Designing an antibody Fv against nuclear transport factor 2

The binder covered a patch of Dictyostelium discoideum nuclear transport factor 2 where a helical stretch runs beside a strand. This surface mixes charged and nonpolar side chains with backbone groups available for hydrogen bonding.

Target sequence: MQSVDPQVVGVGKQFVEHYYGIFDSNRAGLTQIYQQQTTLTWEGKFLSGADAIVKHIVELPFQQTNRKINSIDCQQTYQPGIMITVTGTLIIDGEAKNQLKFVQVFNLASNNGSFLLINDFFRLVLD

Starting Fv: VH: EVQLVQSGAEVKKPGESLKISCKASGYRFTNYWINWVRQMPGKGLEWMGRIYPGDRDTNYAGKFKDQVTISADKSISTAYLQWSSLKASDTAMYYCARHSYDSTGYFDYWGQGTLVTVSS VL: DIQMTQSPSSLSASVGDRVTITCRASQDIRNYLNWYQQKPGKAPKLLIYDASYLETGVPSRFSGSGSGTDFTFTISSLQPEDIATYYCQQYDNYPYTFGQGTKVEIK

The predicted pose of the binder on its target:
Amino acid sequence: MQSVDPQVVGVGKQFVEHYYGIFDSNRAGLTQIYQQQTTLTWEGKFLSGADAIVKHIVELPFQQTNRKINSIDCQQTYQPGIMITVTGTLIIDGEAKNQLKFVQVFNLASNNGSFLLINDFFRLVLD
Amino acid sequence: EVQLVQSGAEVKKPGESLKISCKASGYRFTNYWINWVRQMPGKGLEWMGRIYPGDRDTNYAGKFKDQVTISADKSISTAYLQWSSLKASDTAMYYCARHSYDSTGYFDYWGQGTLVTVSS
Amino acid sequence: DIQMTQSPSSLSASVGDRVTITCRASQDIRNYLNWYQQKPGKAPKLLIYDASYLETGVPSRFSGSGSGTDFTFTISSLQPEDIATYYCQQYDNYPYTFGQGTKVEIK
């Protein structure tokens, strides 16, 4: 029977909920998640390191975000870790007309019984 | 700890209005859909509809559309189910339930239920 | 609306027995099916999601399988605390719909 390990799915979903919980409440708090070695590609712009990444996110031109999550797909990676793909709709400033479809990919590396965010890709899904 | 605490049992007459509540705690209320599920006496479960408190988006099952109103007040983390004019056939147990975080359509936390009795 | 038909409507079995409940959808719902347990006087409790994934904290004697239109829920060794009504529920299309329930009792 082919299936993803439920523990892998559980860890990945908990990470996503935690990440967006911080992003959507107080983006500056993402310093808890981004590491010195983390890279982010945000709409094609490459950023390296927690300081640059968090600065970029804090400076995005919106006050409040929420998101309707469509899918969270998780797989164990070979080196070991968890790759997570998220699709959903970003709601900006509480307005239904300001809805943007997005995809985000997180790569978590296993580190002594915990997971660290290493790679992050964010894209708006345009037709 | 995630909890959904519903308002107490109601005894009403046909034609009266009613608004029952579901107060959420232990999670970010605006980030999860809240569903309403009816269980008529001795019967199974029926999905009535849902609301996303973050933008108040709603979906209704066709048989309940225009029969009830689903709403939410995010300042007090509370969802509501409301009738403008109750019928005897509205006698049932009503549950609120939290949707999964994503679009997987399971309900992981449920309120204790609100029994509504409508009789003349 | 997608009709969900459970079989049997009720059953009675001994402690330790293997119990099987089936659920059939009126159209292909992929694996978008969940199973709930409702004990008398209590709210339903999620046991299985996406046909076969066990919810956290649910005992391993519970399992599910199937895809498309035909789904099976199994209790490998019935325990006294498993007396309940069990419901399947699809989420492939709105409205979400439940089976009519299967009442499980101990002989």

All structures and outcomes here were computed, and none was measured at the bench. HC and LC denote the binder's heavy and light chains, each numbered sequentially rather than by an antibody scheme. In each round a script changed the baseline, the best design up to that point.

1. Four HC changes, N31S, S100Y, Y101D and T104W, made the modelled interaction stronger and gave a new baseline. In CDR-H3, Tyr101 had lain against target Val16, Glu17, Ile69 and Ile72. Trp104 took over that patch along with target Lys13, which the threonine had only grazed. HC Tyr100 reached target Glu17, and HC Asp101 hydrogen-bonded to the backbone of target Ile69. In CDR-H1, Ser31 lost the hydrogen bond to target Asn66. A broad ring plausibly suited the largely nonpolar patch, but the pose also shifted, and no single change could be credited.

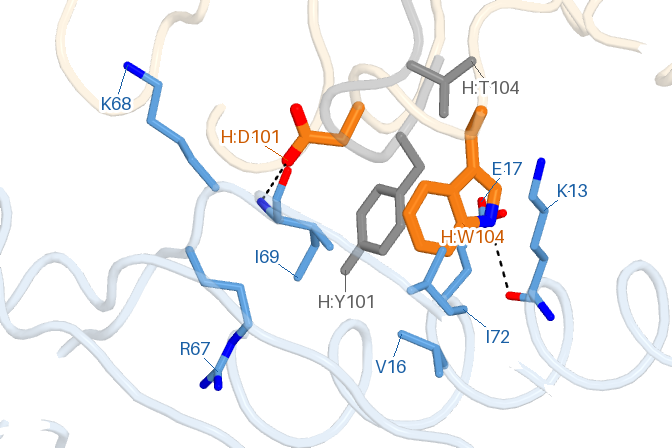
HC Y101D and T104W, with old side chains in gray and new ones in orange, beside target residues in blue, including Lys13, Val16, Glu17, Ile69 and Ile72. The close-ups each come from a single predicted structure, whose polar contacts are dashed; some don't hold up in repeat predictions, and the text doesn't count them.

2. LC S52A left predicted binding about the same and was not kept. This CDR-L2 serine had only brushed target Pro6, and alanine made no lasting contact, so the hydroxyl probably contributed little.

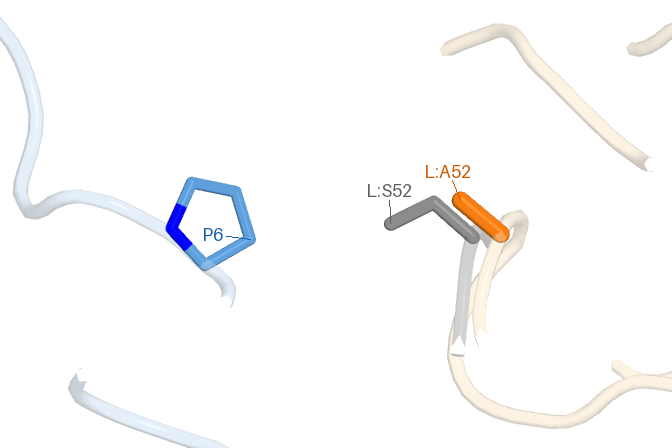
LC S52A near target Pro6.

3. With HC D102E, the design was expected to bind much as before, and the baseline stood. The CDR-H3 aspartate had no consistent partner, while the longer glutamate just reached target Ile69 and Asn70. HC Arg98 gained a salt bridge to target Glu17, but HC Trp104 lost its hydrogen bond to the backbone of target Lys13, so gains and losses may have cancelled.

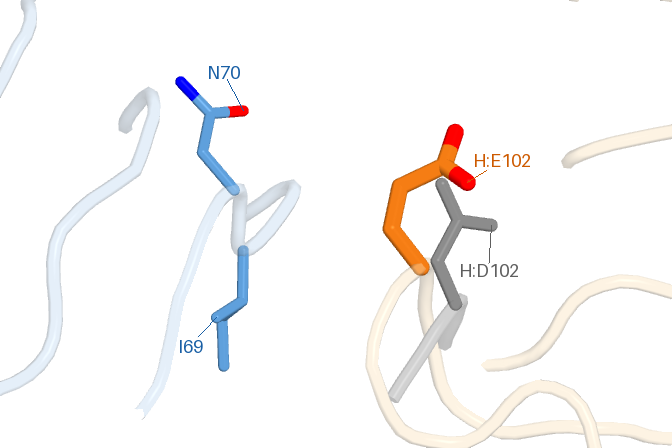
HC D102E beside target Ile69 and Asn70.

4. LC D92K made little difference to the modelled interaction and was set aside. It reversed a charge in CDR-L3, but neither side chain engaged the target.

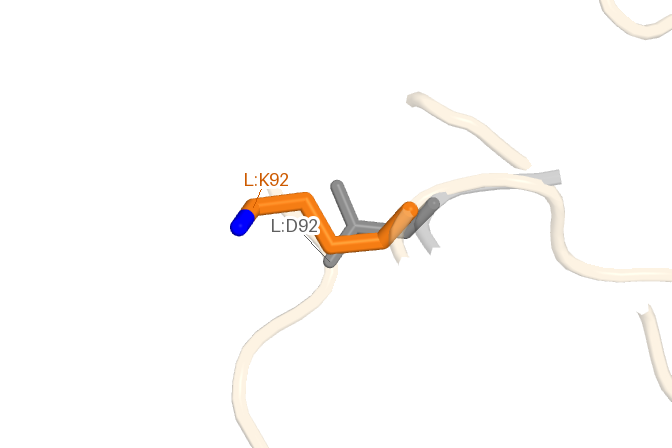
LC D92K, with no target residue near enough to draw.

5. The design carrying HC S31N, HC D102E and LC D50W was predicted to bind more tightly and became the baseline. The restored HC Asn31 hydrogen-bonded to target Asp24 and Asn66; its amide reaches farther than a serine hydroxyl and offers both a donor and an acceptor. HC Glu102 paired its backbone with those of target Ile69 and Asn70, which the same change alone had not done in round 3. In CDR-L2, Trp50 gave up the aspartate's salt bridge to target Lys13 and found no steady partner. The new hydrogen bonds may have outweighed that loss, although the separate contributions remained unresolved.

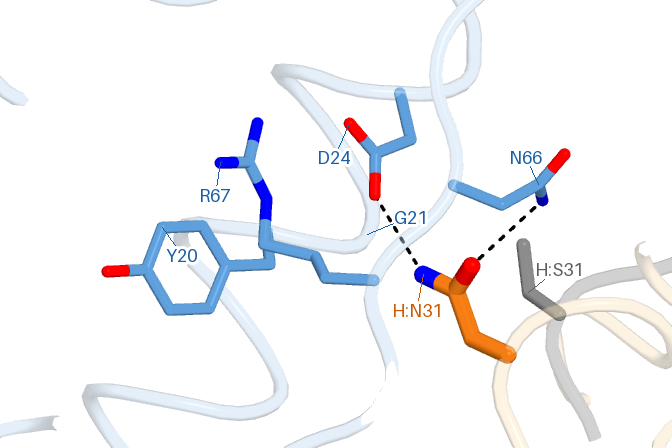
HC S31N with target Tyr20, Gly21, Asp24, Asn66 and Arg67.

6. LC D92K, tried on the new baseline, again left predicted binding essentially unchanged and was dropped. The position still lay outside the interface, and small shifts in contacts elsewhere brought no clear benefit.

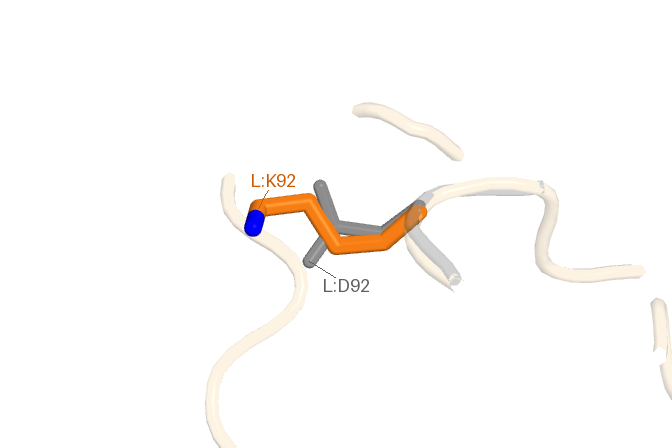
LC D92K, with no target residue within drawing range.

7. After LC Y94L, the modelled interaction was about as strong as before, so the tyrosine stayed. Neither residue at this CDR-L3 position held a contact with the target, which probably explained why the ring was dispensable.

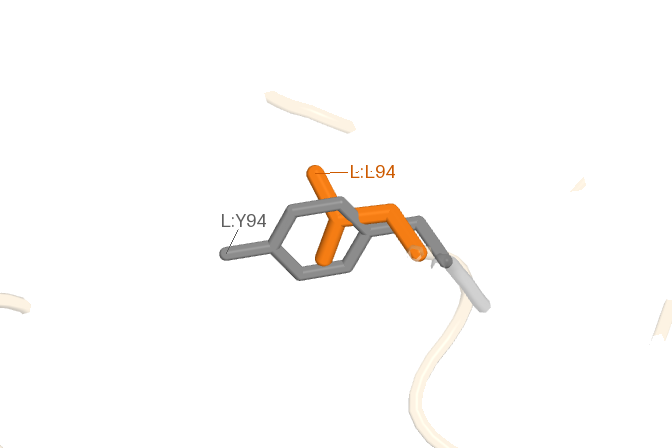
LC Y94L, too far from the target for any of its residues to appear.

8. LC E55Q was expected to give neither a stronger nor a weaker binder and was not carried forward. It removed a negative charge from CDR-L2 at a position with no persistent target contact before or after.

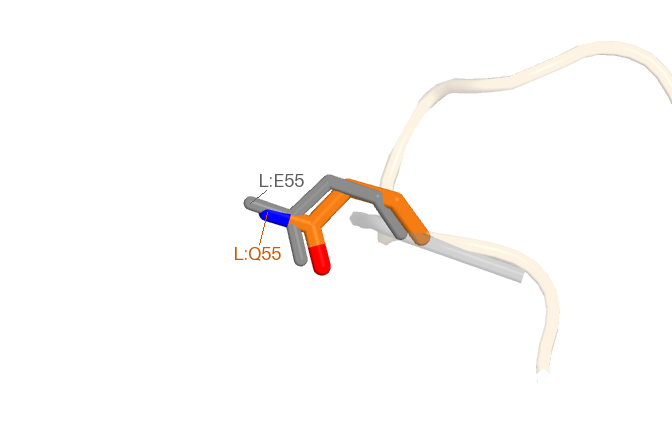
LC E55Q, with no target residue close enough to show.

9. Together, HC R56S, LC E55Q and LC D92K made the modelled interaction slightly stronger, and all three entered the baseline. None of these positions, including 56 in CDR-H2, made a steady target contact. Elsewhere, HC Asn31 gained a hydrogen bond to the backbone of target Tyr20, and HC Arg98 formed a salt bridge with target Glu17. Both LC changes had been neutral singly and R56S had no separate test, so the source of this small, presumably indirect gain was unclear.

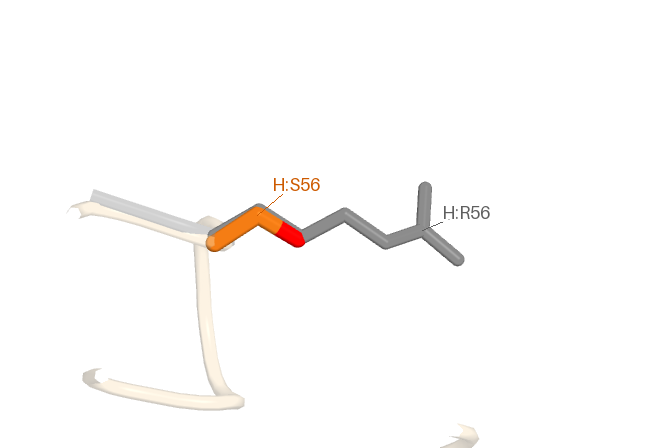
HC R56S, with no target residue near enough to include.

10. With HC E102D, LC W50Y and LC Y94L, the design was predicted to bind more weakly, and the baseline held. HC Asp102 kept the backbone pairing with target Ile69 and Asn70, and neither LC position engaged the target. The visible losses lay elsewhere: the salt bridge from HC Arg98 to target Glu17, and the contact between LC Tyr49 and target Val9. This suggested an indirect effect on how the loops sat.

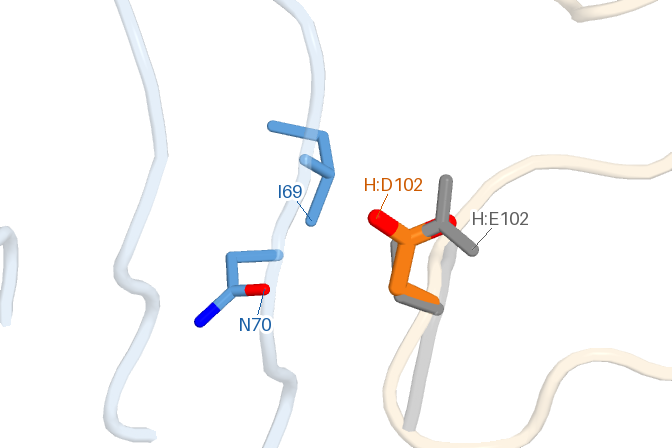
HC E102D beside target Ile69 and Asn70.

11. HC N31L, Y52E and E102T produced what was expected to be a far weaker binder, and they were discarded. The Fv could not be placed reliably, so only the old contacts offered clues. Leucine could not reproduce the side-chain hydrogen bonds of HC Asn31. In CDR-H2, Tyr52 had rested against target Asn66, Arg67, Lys68 and Ile91, and glutamate there added a charge near HC Asp55 and Asp57. The branched threonine might have disturbed the backbone pairing at HC position 102. Any of these could have contributed.

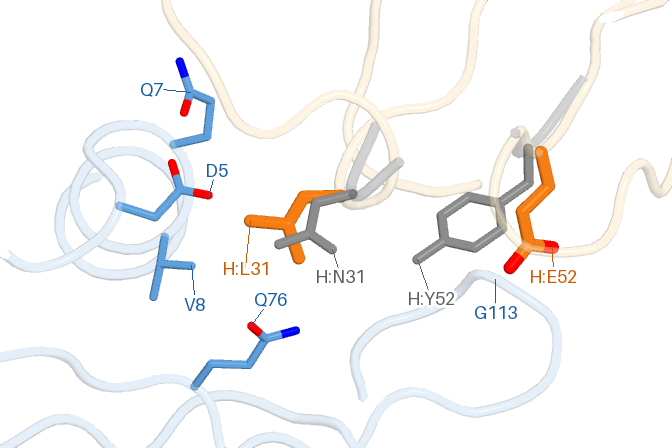
HC N31L and Y52E, with the old binder overlaid on the new pose and target Asp5, Gln7, Val8, Gln76 and Gly113 drawn.

12. Combining HC E102Q, LC W50Y and LC Y94L weakened the modelled interaction, and none was kept. HC Gln102 preserved the backbone pairing, and the LC positions again had no steady partners. However, HC Tyr52 no longer packed against target Arg67, and HC Asp55 lost its hydrogen bond to target Gln99. As in round 10, contacts at the changed positions did not explain the result. The shared LC pair was a possible cause, but both rounds also removed HC Glu102.

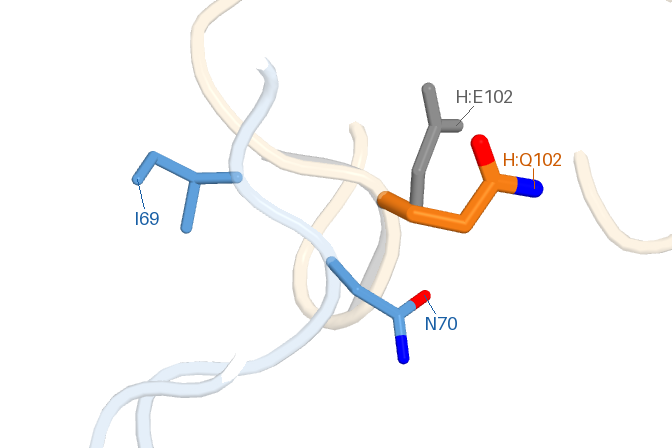
HC E102Q beside target Ile69 and Asn70.

13. LC Y94L alone left predicted binding level with the baseline and was not adopted. The position remained out of contact. Leucine by itself therefore did not account for rounds 10 and 12, which left LC W50Y, the replacement of HC Glu102, or a combined effect.

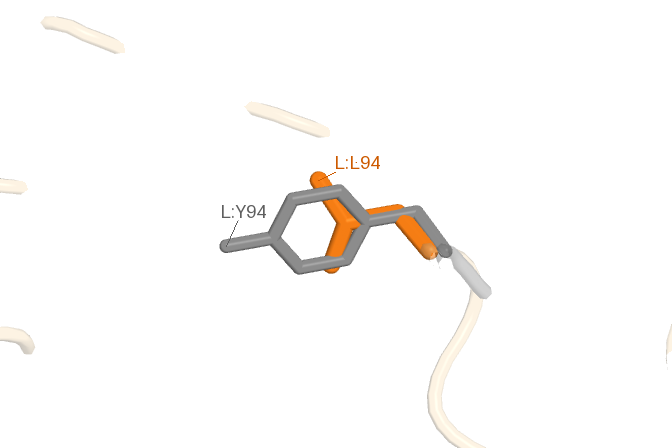
LC Y94L, with no target residue close enough to appear.

14. With HC R28N and Y52S, the design was expected to bind about equally well, and the baseline was retained. In CDR-H1, Arg28 had lain along target Gly21, Asp24 and Ser25, which asparagine only skimmed. HC Ser52 kept just the contact with target Lys68. Meanwhile, HC Asn31 picked up a hydrogen bond to the backbone of target Arg67, formerly a partner of the tyrosine. Neighbours may thus have compensated, and losing that ring alone seemed unlikely to explain round 11.

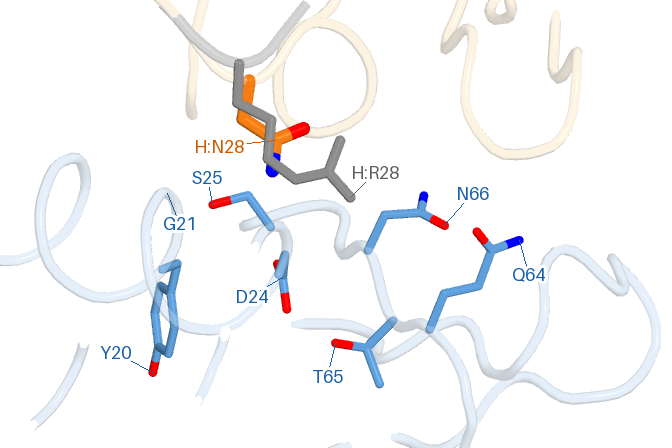
HC R28N with target residues including Tyr20, Gly21, Asp24 and Ser25.

The best design came from round 9 and was predicted to bind far more tightly than the start, with a confidently modelled interface. It carried HC R56S, S100Y, Y101D, D102E and T104W, plus LC D50W, E55Q and D92K.

Final Fv: VH: EVQLVQSGAEVKKPGESLKISCKASGYRFTNYWINWVRQMPGKGLEWMGRIYPGDSDTNYAGKFKDQVTISADKSISTAYLQWSSLKASDTAMYYCARHYDESWGYFDYWGQGTLVTVSS VL: DIQMTQSPSSLSASVGDRVTITCRASQDIRNYLNWYQQKPGKAPKLLIYWASYLQTGVPSRFSGSGSGTDFTFTISSLQPEDIATYYCQQYKNYPYTFGQGTKVEIK

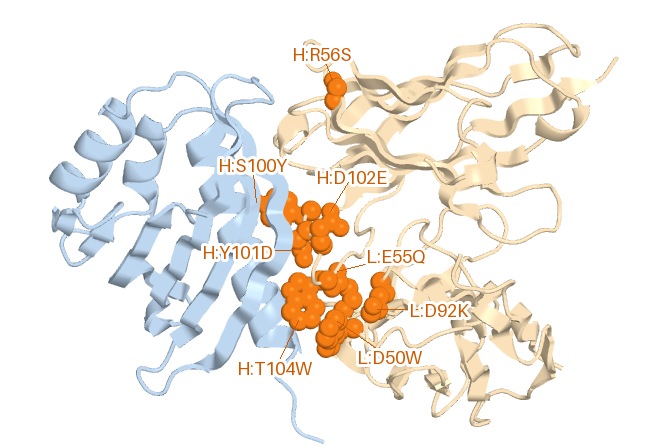
The final complex, with the target in pale blue, the binder in pale orange and side chains that differ from the start as orange spheres.

For this target, the predictions favored a CDR-H3 that covered the patch around target Val16, Ile69 and Ile72 with an aromatic ring. In the final model that ring was HC Tyr100, while HC Trp104 lay against target Val9. HC positions 102 and 103 paired with the target strand through their backbones, with glutamate at 102 in the best combination. Complementary charges surrounded this core: HC Asp101 met target Lys13, HC Arg98 met target Glu17, and HC Asp55 and Asp57 met target Lys68.

The favored designs also had an amide at HC position 31 for target Asp24 and Asn66, and LC Tyr49 and Tyr53 against target Val9. Smaller polar residues were tolerated at HC positions 28 and 52, and single LC changes at or beyond the rim did little. The predictions argued against combining a nonpolar residue at HC 31, an acid at HC 52 and threonine at HC 102, and against replacing HC Glu102, LC Trp50 and LC Tyr94 together.